# Substitutions in a minibinder against a PadR family regulator

The target is a DNA-binding PadR family transcriptional regulator from Polymorphobacter multimanifer.

Target sequence: MRSRKPSPQTVRVLAALLARAADWRYGYELTKEIGLPSGTLYPVLMRLADQGLLDAEWRASDRPGAPPRHAYRLSRTGVAFALASVDAAAATNTLPGATLA

Starting binder: GSPYITPEVERDFEELIREVERELGVKFEEQAELVYSSYREGRSIILILKEYKKRPAVLVLFPNIPPEDQRKVMKLVNRFLRKVRAQ

Modelled complex:
């Protein structure tokens, strides 16, 4: 049986992307914002992208001489998944700083 | 749509968003239908209007927001909910 309930770390990634859903986000920004190391964050991003929950776009780096990097944002399906995921996590008190009033 | 999230509830929710902007000095953008967020320097407030148990509800996320600001937001959210649940 395949679970559709994302891990707490995945929900944190989804919430961060949801907070700026219109913006393309680089993984290095997300590691700093969320406080997840790259070894944890990038597998989550790759899995979400593989599931069609993220759009990925090859974008030029804003650093001189650096190669382009993938940027990510929630796909339309990904927004719906993120909302359901944060809702479920709030209902079970498994997302710190989330409240359902 | 939910039948418990009427246009009147949506308008009142938009007023709540403006009240939070004024109280905290932040700007919100709608990221998706009924999903508003404010972001600054790694700190976010996400407010989501939804139905829960046949009533309007608000899901609130406070990544990295100081407790005092969280309390201010929740006071406004609870006032909004009392208003729209009494309709």
């Amino acid at each position: 049986m395949r679970s559709r309930k994302p891990s707490p770390q995945t929900v944190r990634v989804l919430a961060a992307l949801l907070a700026r859903a219109a913006d393309w986000r680089y993984g290095y920004e997300l590691t700093k914002e969320i406080g997840l190391p790259s070894g944890t964050l990038y597998p989550v991003l790759m899995r979400l992208a593989d599931q069609g929950l993220l759009d990925a776009e090859w974008r030029a780096s804003d650093r001189p001489g650096a190669p382009p990097r993938h940027a990510y944002r929630l796909s339309r399906t990904g927004v719906a998944f993120a909302l359901a995921s944060v809702d479920a996590a709030a209902a079970t008190n498994t997302l710190p700083g989330a409240t359902l009033a | 749509g939910s039948p418990y999230i009427t246009p009147e509830v949506e308008r009142d929710f938009e007023e709540l968003i403006r009240e939070v902007e004024r109280e905290l000095g932040v700007k919100f953008e709608e990221q998706a239908e009924l999903v508003y967020s404010s972001y600054r320097e790694g700190r976010s407030i996400i407010l989501i209007l939804k139905e829960y148990k046949k009533r309007p509800a608000v899901l609130v996320l406070f990544p990295n927001i100081p407790p005092e600001d969280q309390r201010k937001v929740m006071k406004l959210v609870n006032r909004f909910l009392r208003k729209v649940r009494a309709q």

Binding was never measured; every structure and effect described here is a computed prediction.

## Mutant 1: Y52L/F62Y

In the starting binder, Tyr52 rests against target Leu100, and Phe62 shares a backbone hydrogen bond with target Gly97. On a first look, Y52L/F62Y is predicted to hurt binding. Leu52 still meets Leu100, and Tyr62 adds a hydrogen bond to target Thr99, but binder Gln31 and Val35 lose packing on target residues 18–20. Those losses may outweigh the gain. The starting design remains the running best.

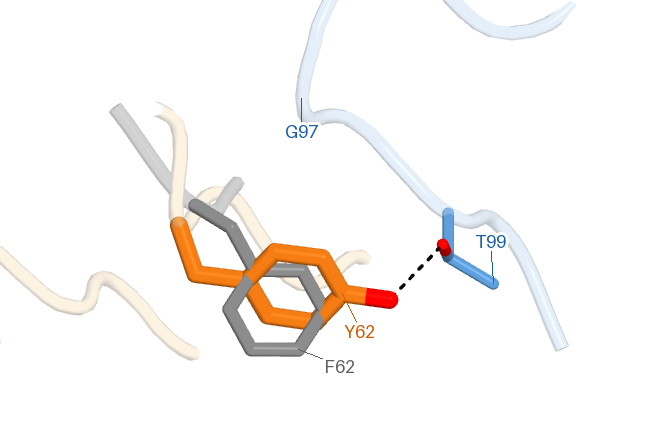
F62Y beside target Gly97 and Thr99, with the old side chain gray, the new one orange and target residues blue. The close-ups each come from a single predicted structure, whose polar contacts are dashed; a bond that most other predictions lack is treated as absent in the text.

## Mutant 2: A57M/L61M

Binder Ala57 grazes target Leu100 and Ala101, while Leu61 nestles against target Val86 and Ala98. With A57M/L61M, binding is expected to fall far below the running best. No reliable complex emerges. Either longer side chain could crowd the binder's fourth strand against the target.

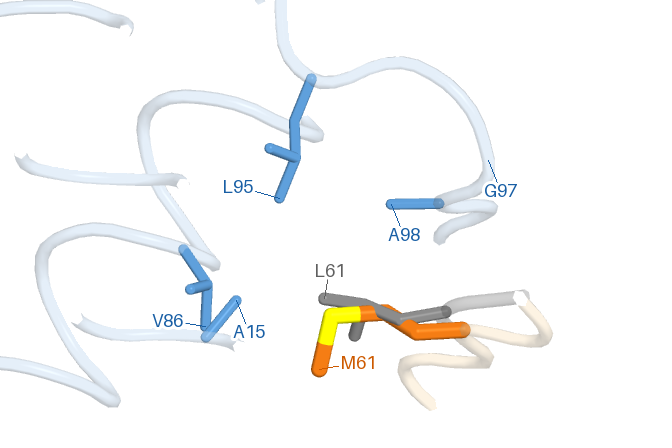
L61M near target Val86 and Ala98.

## Mutant 3: L59D/N64M

Binder Leu59 lies against target Val86 and Leu100, and the loop residue Asn64 brushes target Glu33. What L59D/N64M does to predicted binding is reduce it sharply. The binder's placement becomes uncertain. A carboxylate between hydrophobic side chains is the likelier cause, although the two substitutions are not separated.

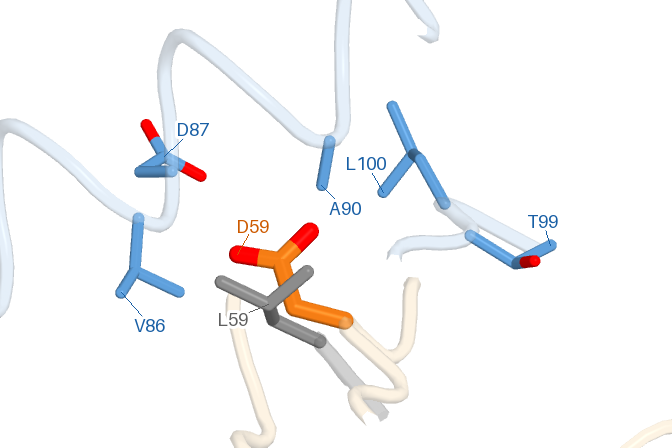
L59D near target Val86, Asp87 and Leu100.

## Mutant 4: Y39L/L81F

Tyr39, on the binder's second strand, leans on target Arg20; Leu81, on its second helix, touches target Ala101. In the model, Y39L/L81F seems to hurt binding badly. The chains find no dependable arrangement, perhaps because a ring is lost at one site or added at the other.

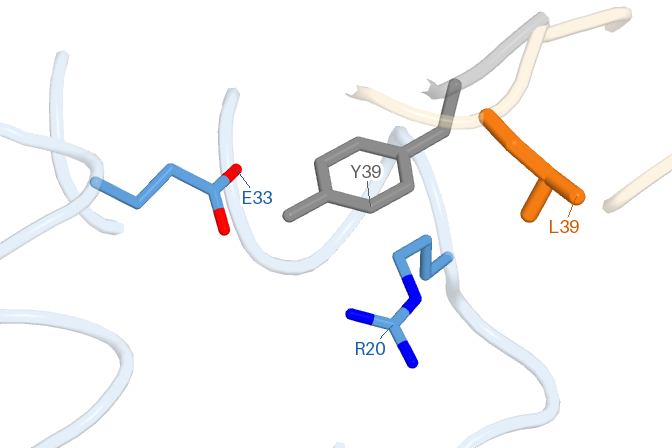
Y39L, overlaid on the earlier design's pose, with target Arg20 and Glu33.

## Mutant 5: I46L/L81F

Ile46, on the binder's third strand, contacts target Ala19, and Leu81 contacts target Ala101. Once both are replaced, binding is expected to decrease steeply relative to the running best. Again the docking is unresolved. Phe81, shared with mutant 4, falls under suspicion, but leucine may also suit the strand less well than β-branched isoleucine.

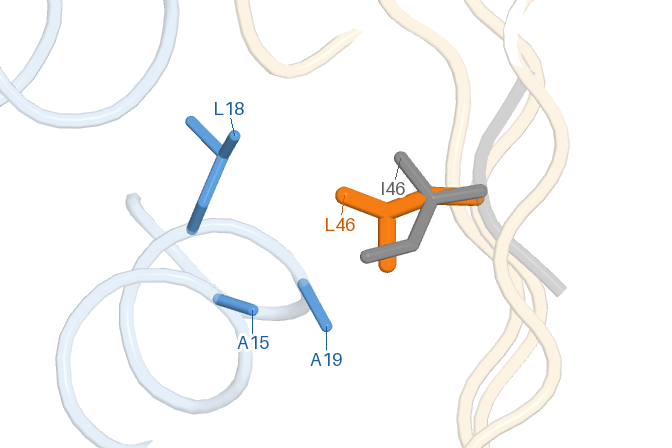
I46L near target Ala15, Leu18 and Ala19.

## Mutant 6: Q31E/V77N

Binder Gln31 sits against target Ala19 and Arg20 and hydrogen-bonds to the backbone of target Ala21 and Ala22. Binder Val77 only skims target Ala101. The computed effect of Q31E/V77N is a large loss of binding, with no trustworthy pose. Glutamate cannot donate hydrogen bonds as glutamine does, and asparagine may weaken the binder's helix.

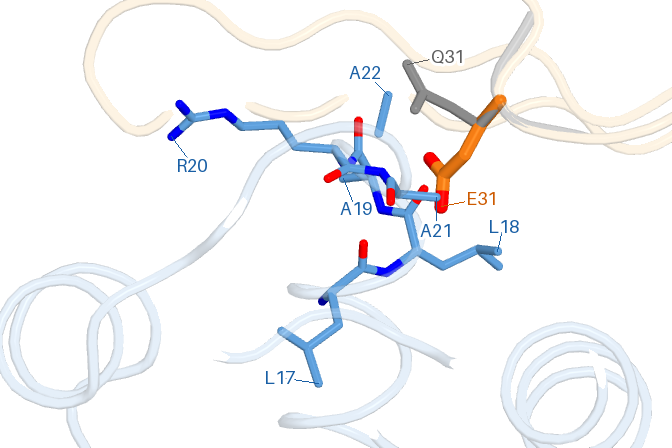
Q31E, overlaid on the earlier design's pose, with target Ala19 through Ala22.

## Mutant 7: K50R/L61D

Binder Lys50 forms a salt bridge with target Asp87, and Leu61 contacts target Val86 and Ala98. K50R/L61D looks severely harmful to predicted binding. The model cannot settle on a complex. Arginine preserves the positive charge, so burying aspartate in a nonpolar site is the more plausible culprit.

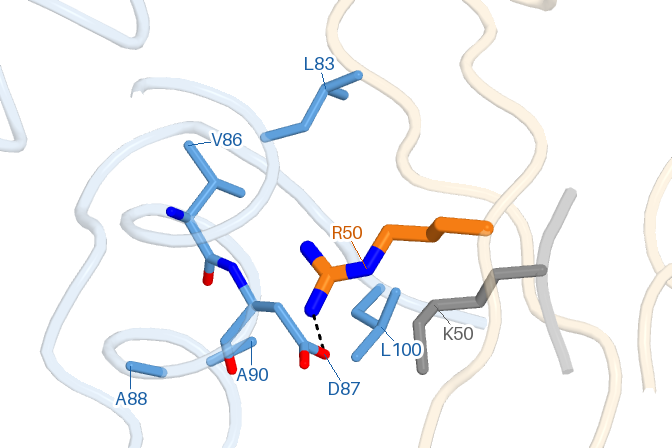
K50R near target Leu83, Asp87 and Leu100.

## Mutant 8: L81K

Binder Leu81 rests on Ala101, the last residue of the target chain. With L81K, binding is expected to decrease relative to the running best. Lys81 keeps that contact, but binder Arg85 loses its hydrogen bond to the Ala101 backbone, and binder Ile48 slips from target Leu83. Leucine's compact, nonpolar shape probably seats this end of the target better.

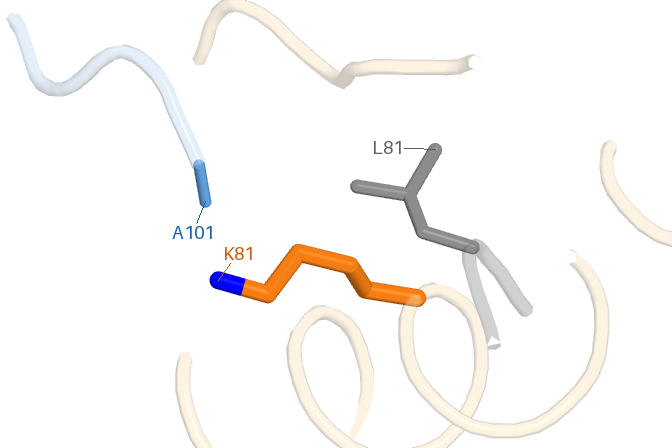
L81K beside target Ala101.

## Mutant 9: V35I/L61F

Binder Val35 touches target Leu18 and Leu83, and Leu61 touches target Val86 and Ala98. What V35I/L61F does to modelled binding is weaken it greatly. No convincing complex forms. Both substitutions add bulk where room may be scarce. Every replacement of Leu61 has now accompanied a large loss, though always alongside another substitution.

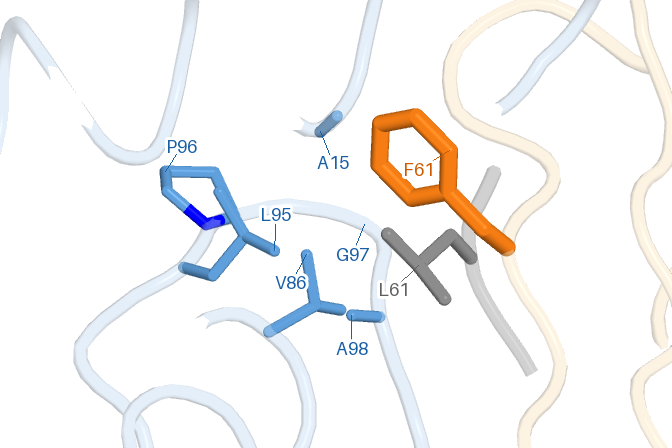
L61F near target Ala15, Val86 and Ala98.

## Mutant 10: Y52K/A57G

Binder Tyr52 lies against target Leu100, and Ala57 makes glancing contact with target Leu100 and Ala101. At first sight, Y52K/A57G helps predicted binding. Lys52 contacts both target residues and hydrogen-bonds to the Leu100 backbone, while binder Lys50 also reaches Leu100. Gly57 hardly meets the target, but removing a methyl group may let its neighbors approach. Either substitution could be responsible, and both enter the running best.

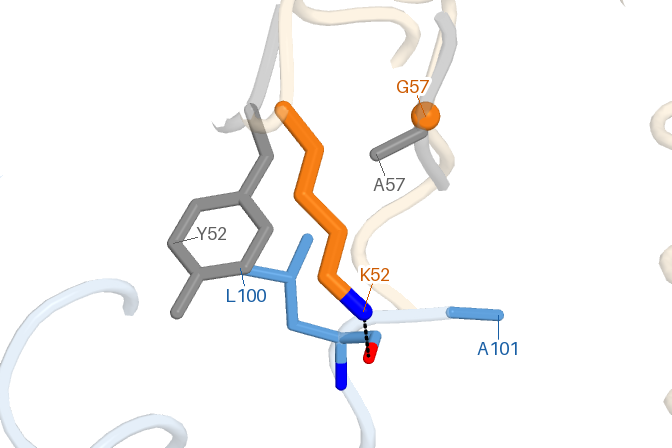
Y52K/A57G beside target Leu100 and Ala101.

## Mutant 11: G42R/P63Q

Gly42, in a binder loop, just reaches target Glu33; Pro63, on the fourth strand, has no lasting target contact. Once G42R/P63Q is introduced, binding is expected to increase over the running best. Arg42 lies along target Lys32 and Glu33, despite sharing the lysine's charge, and Gln63 hydrogen-bonds to the Glu33 backbone. Together they appear to extend the interface onto this target helix. Both are carried forward.

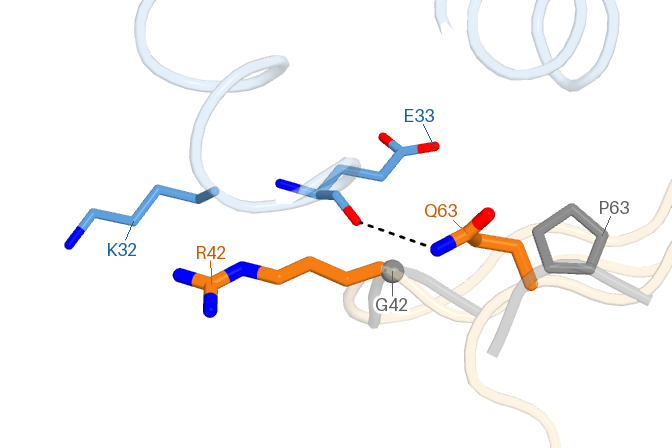
G42R/P63Q beside target Lys32 and Glu33.

## Mutant 12: F62S/Q63N

Binder Phe62 pairs its backbone with target Gly97, and Gln63 bonds to the backbone of target Glu33. What F62S/Q63N does to predicted binding is essentially nothing. Both hydrogen bonds survive, suggesting that the ring at 62 is dispensable and a shorter amide suffices at 63. The running best is unchanged.

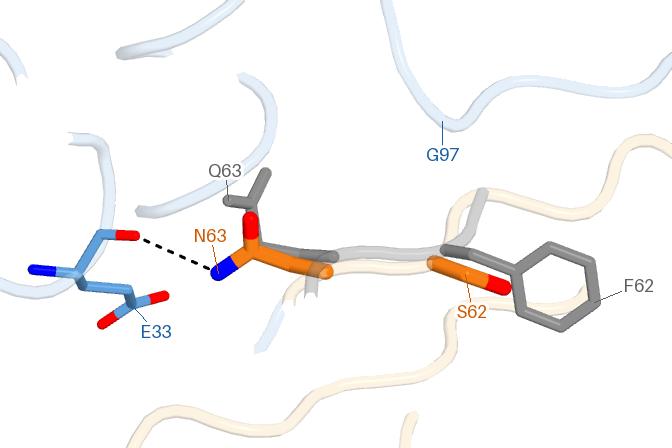
F62S/Q63N with target Glu33 and Gly97.

## Mutant 13: I48V

In the running best, binder Ile48 has only marginal contact with target Leu83. I48V seems neutral for computed binding. Val48 settles against Leu83, while binder Leu61 trades target Val86 for Ala15. The packing appears rearranged without net gain, and Ile48 stays.

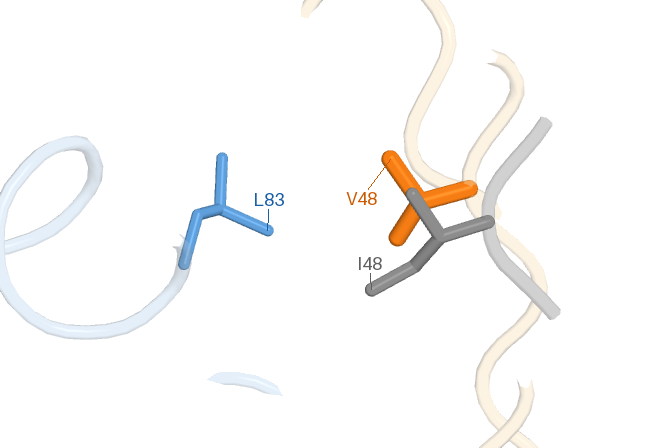
I48V beside target Leu83.

## Mutant 14: K50Y/F62R

Binder Lys50 pairs with target Asp87 and touches target Leu100; Phe62 bonds to target Gly97 through its backbone. With K50Y/F62R, binding is expected to drop far below the running best. The binder has no well-defined placement. Tyrosine cannot preserve the salt bridge, a likely cause given that position 62 accepts serine, though Arg62 may also interfere.

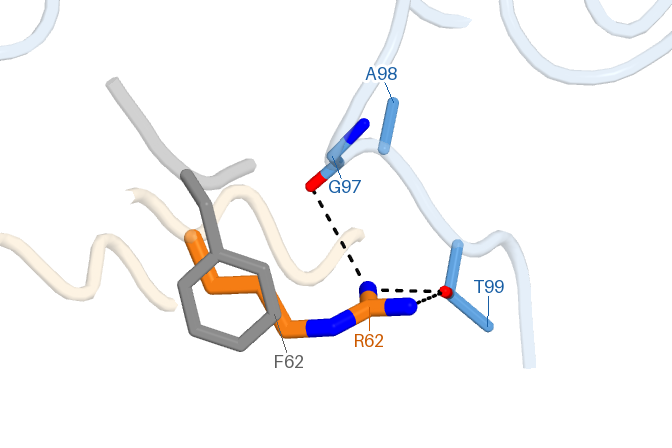
F62R near target Gly97, Ala98 and Thr99.

## Mutant 15: V60T

Binder Val60 makes a backbone hydrogen bond with target Thr99. The predicted effect of V60T is a drastic reduction in binding, leaving no credible pose. The contacts do not explain this, since threonine has the same backbone and a similar shape. Its hydroxyl may be unwelcome in nonpolar surroundings.

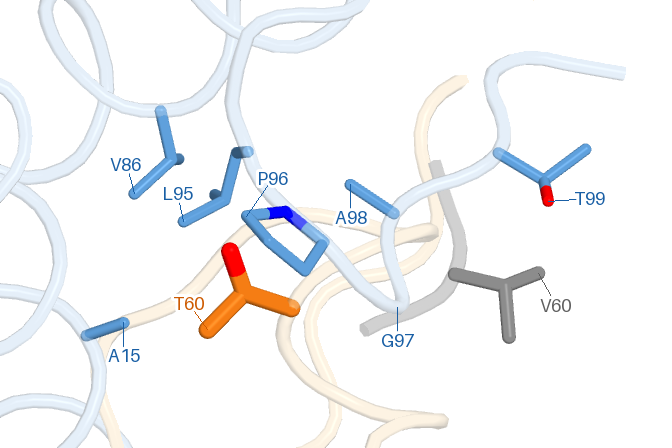
V60T, overlaid on the earlier design's pose, with target Gly97, Ala98 and Thr99.

## Mutant 16: R42F

Binder Arg42 contacts target Lys32 and Glu33, with its charge near that of the lysine. R42F appears to leave predicted binding about the same. Phe42 covers both residues without repulsion, but binder Tyr39 loses a hydrogen bond to Glu33. These effects may cancel, or bulk may matter more than charge here. Arg42 is retained.

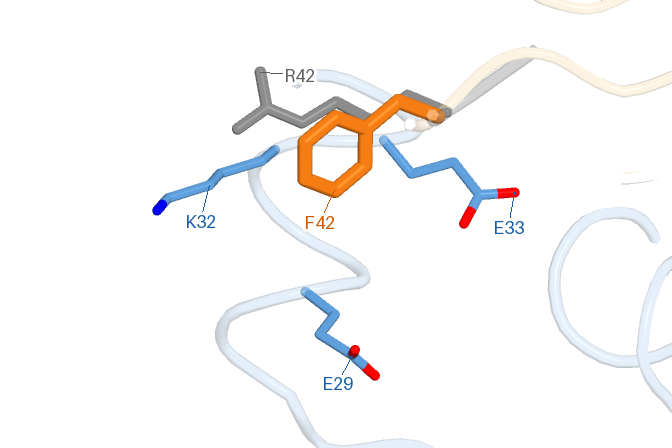
R42F near target Glu29, Lys32 and Glu33.

## Mutant 17: K52Y

Binder Lys52 touches target Leu100 and Ala101 and hydrogen-bonds to the Leu100 backbone. Once tyrosine returns, binding is expected to increase relative to the running best. The hydrogen bond disappears, but Tyr52 covers both residues, and binder Met74 gains contact with target Thr99. A broad ring probably suits this nonpolar patch better, which also suggests that A57G supplied the gain in mutant 10. Tyr52 joins the running best.

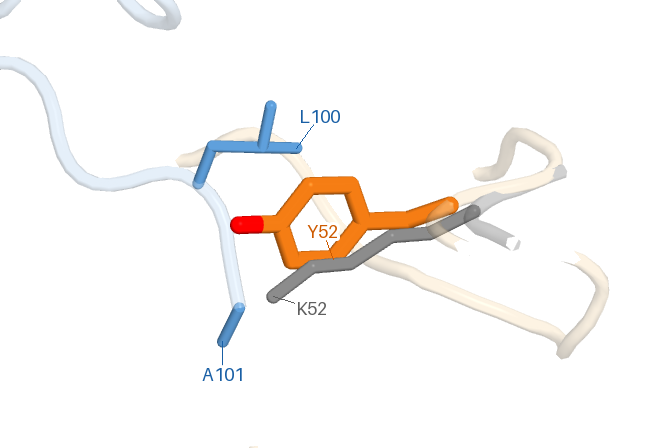
K52Y beside target Leu100 and Ala101.

## Mutant 18: Y39E/V60Y

Binder Tyr39 now contacts target Arg20 and Glu33, hydrogen-bonding to the latter, while Val60 pairs with the backbone of target Thr99. What Y39E/V60Y does to modelled binding is reduce it heavily. Glu39 gains a salt bridge to Arg20 but sits near the like charge of Glu33. Tyr60 keeps its backbone bond and leans on Thr99, yet binder Met74 loses Thr99, Leu61 loses target Val86, and Asn64 loses its bond to the Glu33 backbone. Repulsion and crowding may both contribute.

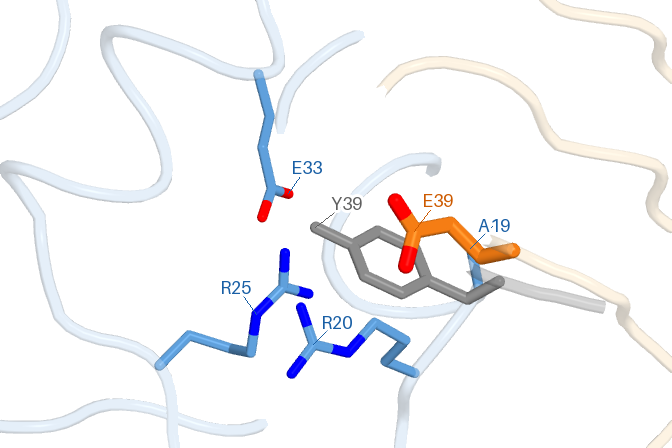
Y39E near target Arg20, Arg25 and Glu33.

## Mutant 19: Y39H

Binder Tyr39 spans target Arg20 and Glu33, with a hydrogen bond to the glutamate. On inspection, Y39H is predicted to hurt binding. His39 keeps Arg20 but loses Glu33, and binder Asn64 loses its bond to the Glu33 backbone. Histidine is probably too short to bridge both residues, so Tyr39 stays.

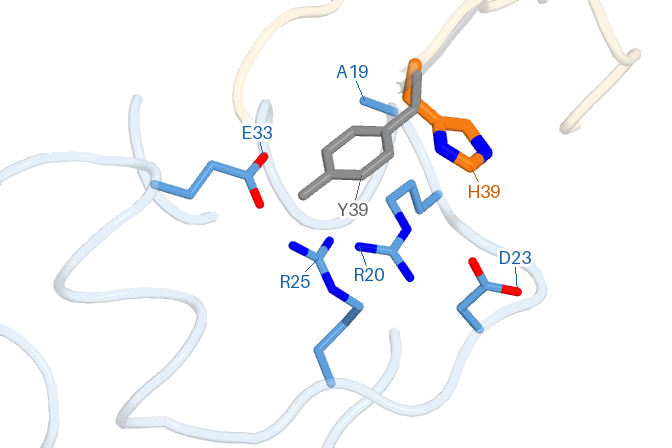
Y39H near target Arg20 and Glu33.

## What the target wants from a binder

The best design overall is mutant 17, which differs from the start by G42R/A57G/P63Q. Its interface is modelled with confidence, and its predicted binding is far better than that of the starting design.

Final binder: GSPYITPEVERDFEELIREVERELGVKFEEQAELVYSSYRERRSIILILKEYKKRPGVLVLFQNIPPEDQRKVMKLVNRFLRKVRAQ

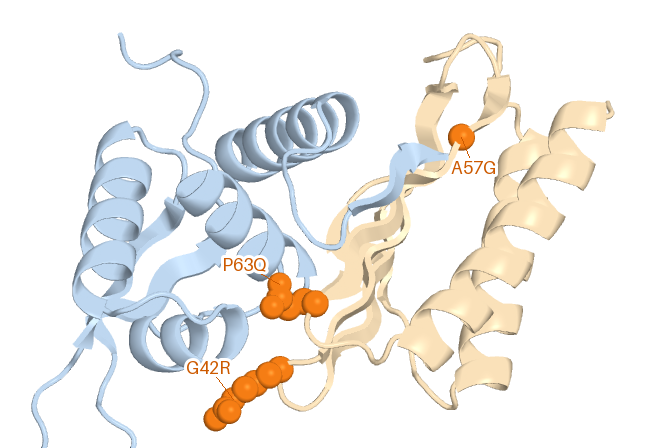
The final complex, with the target pale blue, the binder pale orange and side chains that differ from the start as orange spheres.

The predictions favor a binder strand that pairs with the target's tail, with the backbones of Val58, Val60 and Phe62 bonding to target Ala101, Thr99 and Gly97. Along this strand they favor glycine at 57, valine at 60, and leucines at 59 and 61 facing target Val86. Binder Tyr52 and Leu81 provide nonpolar cover for the tail's end, and Arg85 bonds to its backbone. Nearby, binder Lys50 supplies a positive charge for target Asp87.

Elsewhere, the favored design places binder Gln31, Ser37 and Ile46 against target residues 18–21, with aliphatic Val35 against target Leu83. Around target Glu33, the predictions favor tyrosine at binder position 39, a large side chain at 42 and an amide at 63.

They disfavor threonine at 60, lysine at 52 or 81, and histidine at 39. Evidence from paired substitutions, which is less certain, also argues against acids at 31, 39, 59 or 61, extra bulk at 57, 60, 61 or 81, and loss of the positive charge at 50.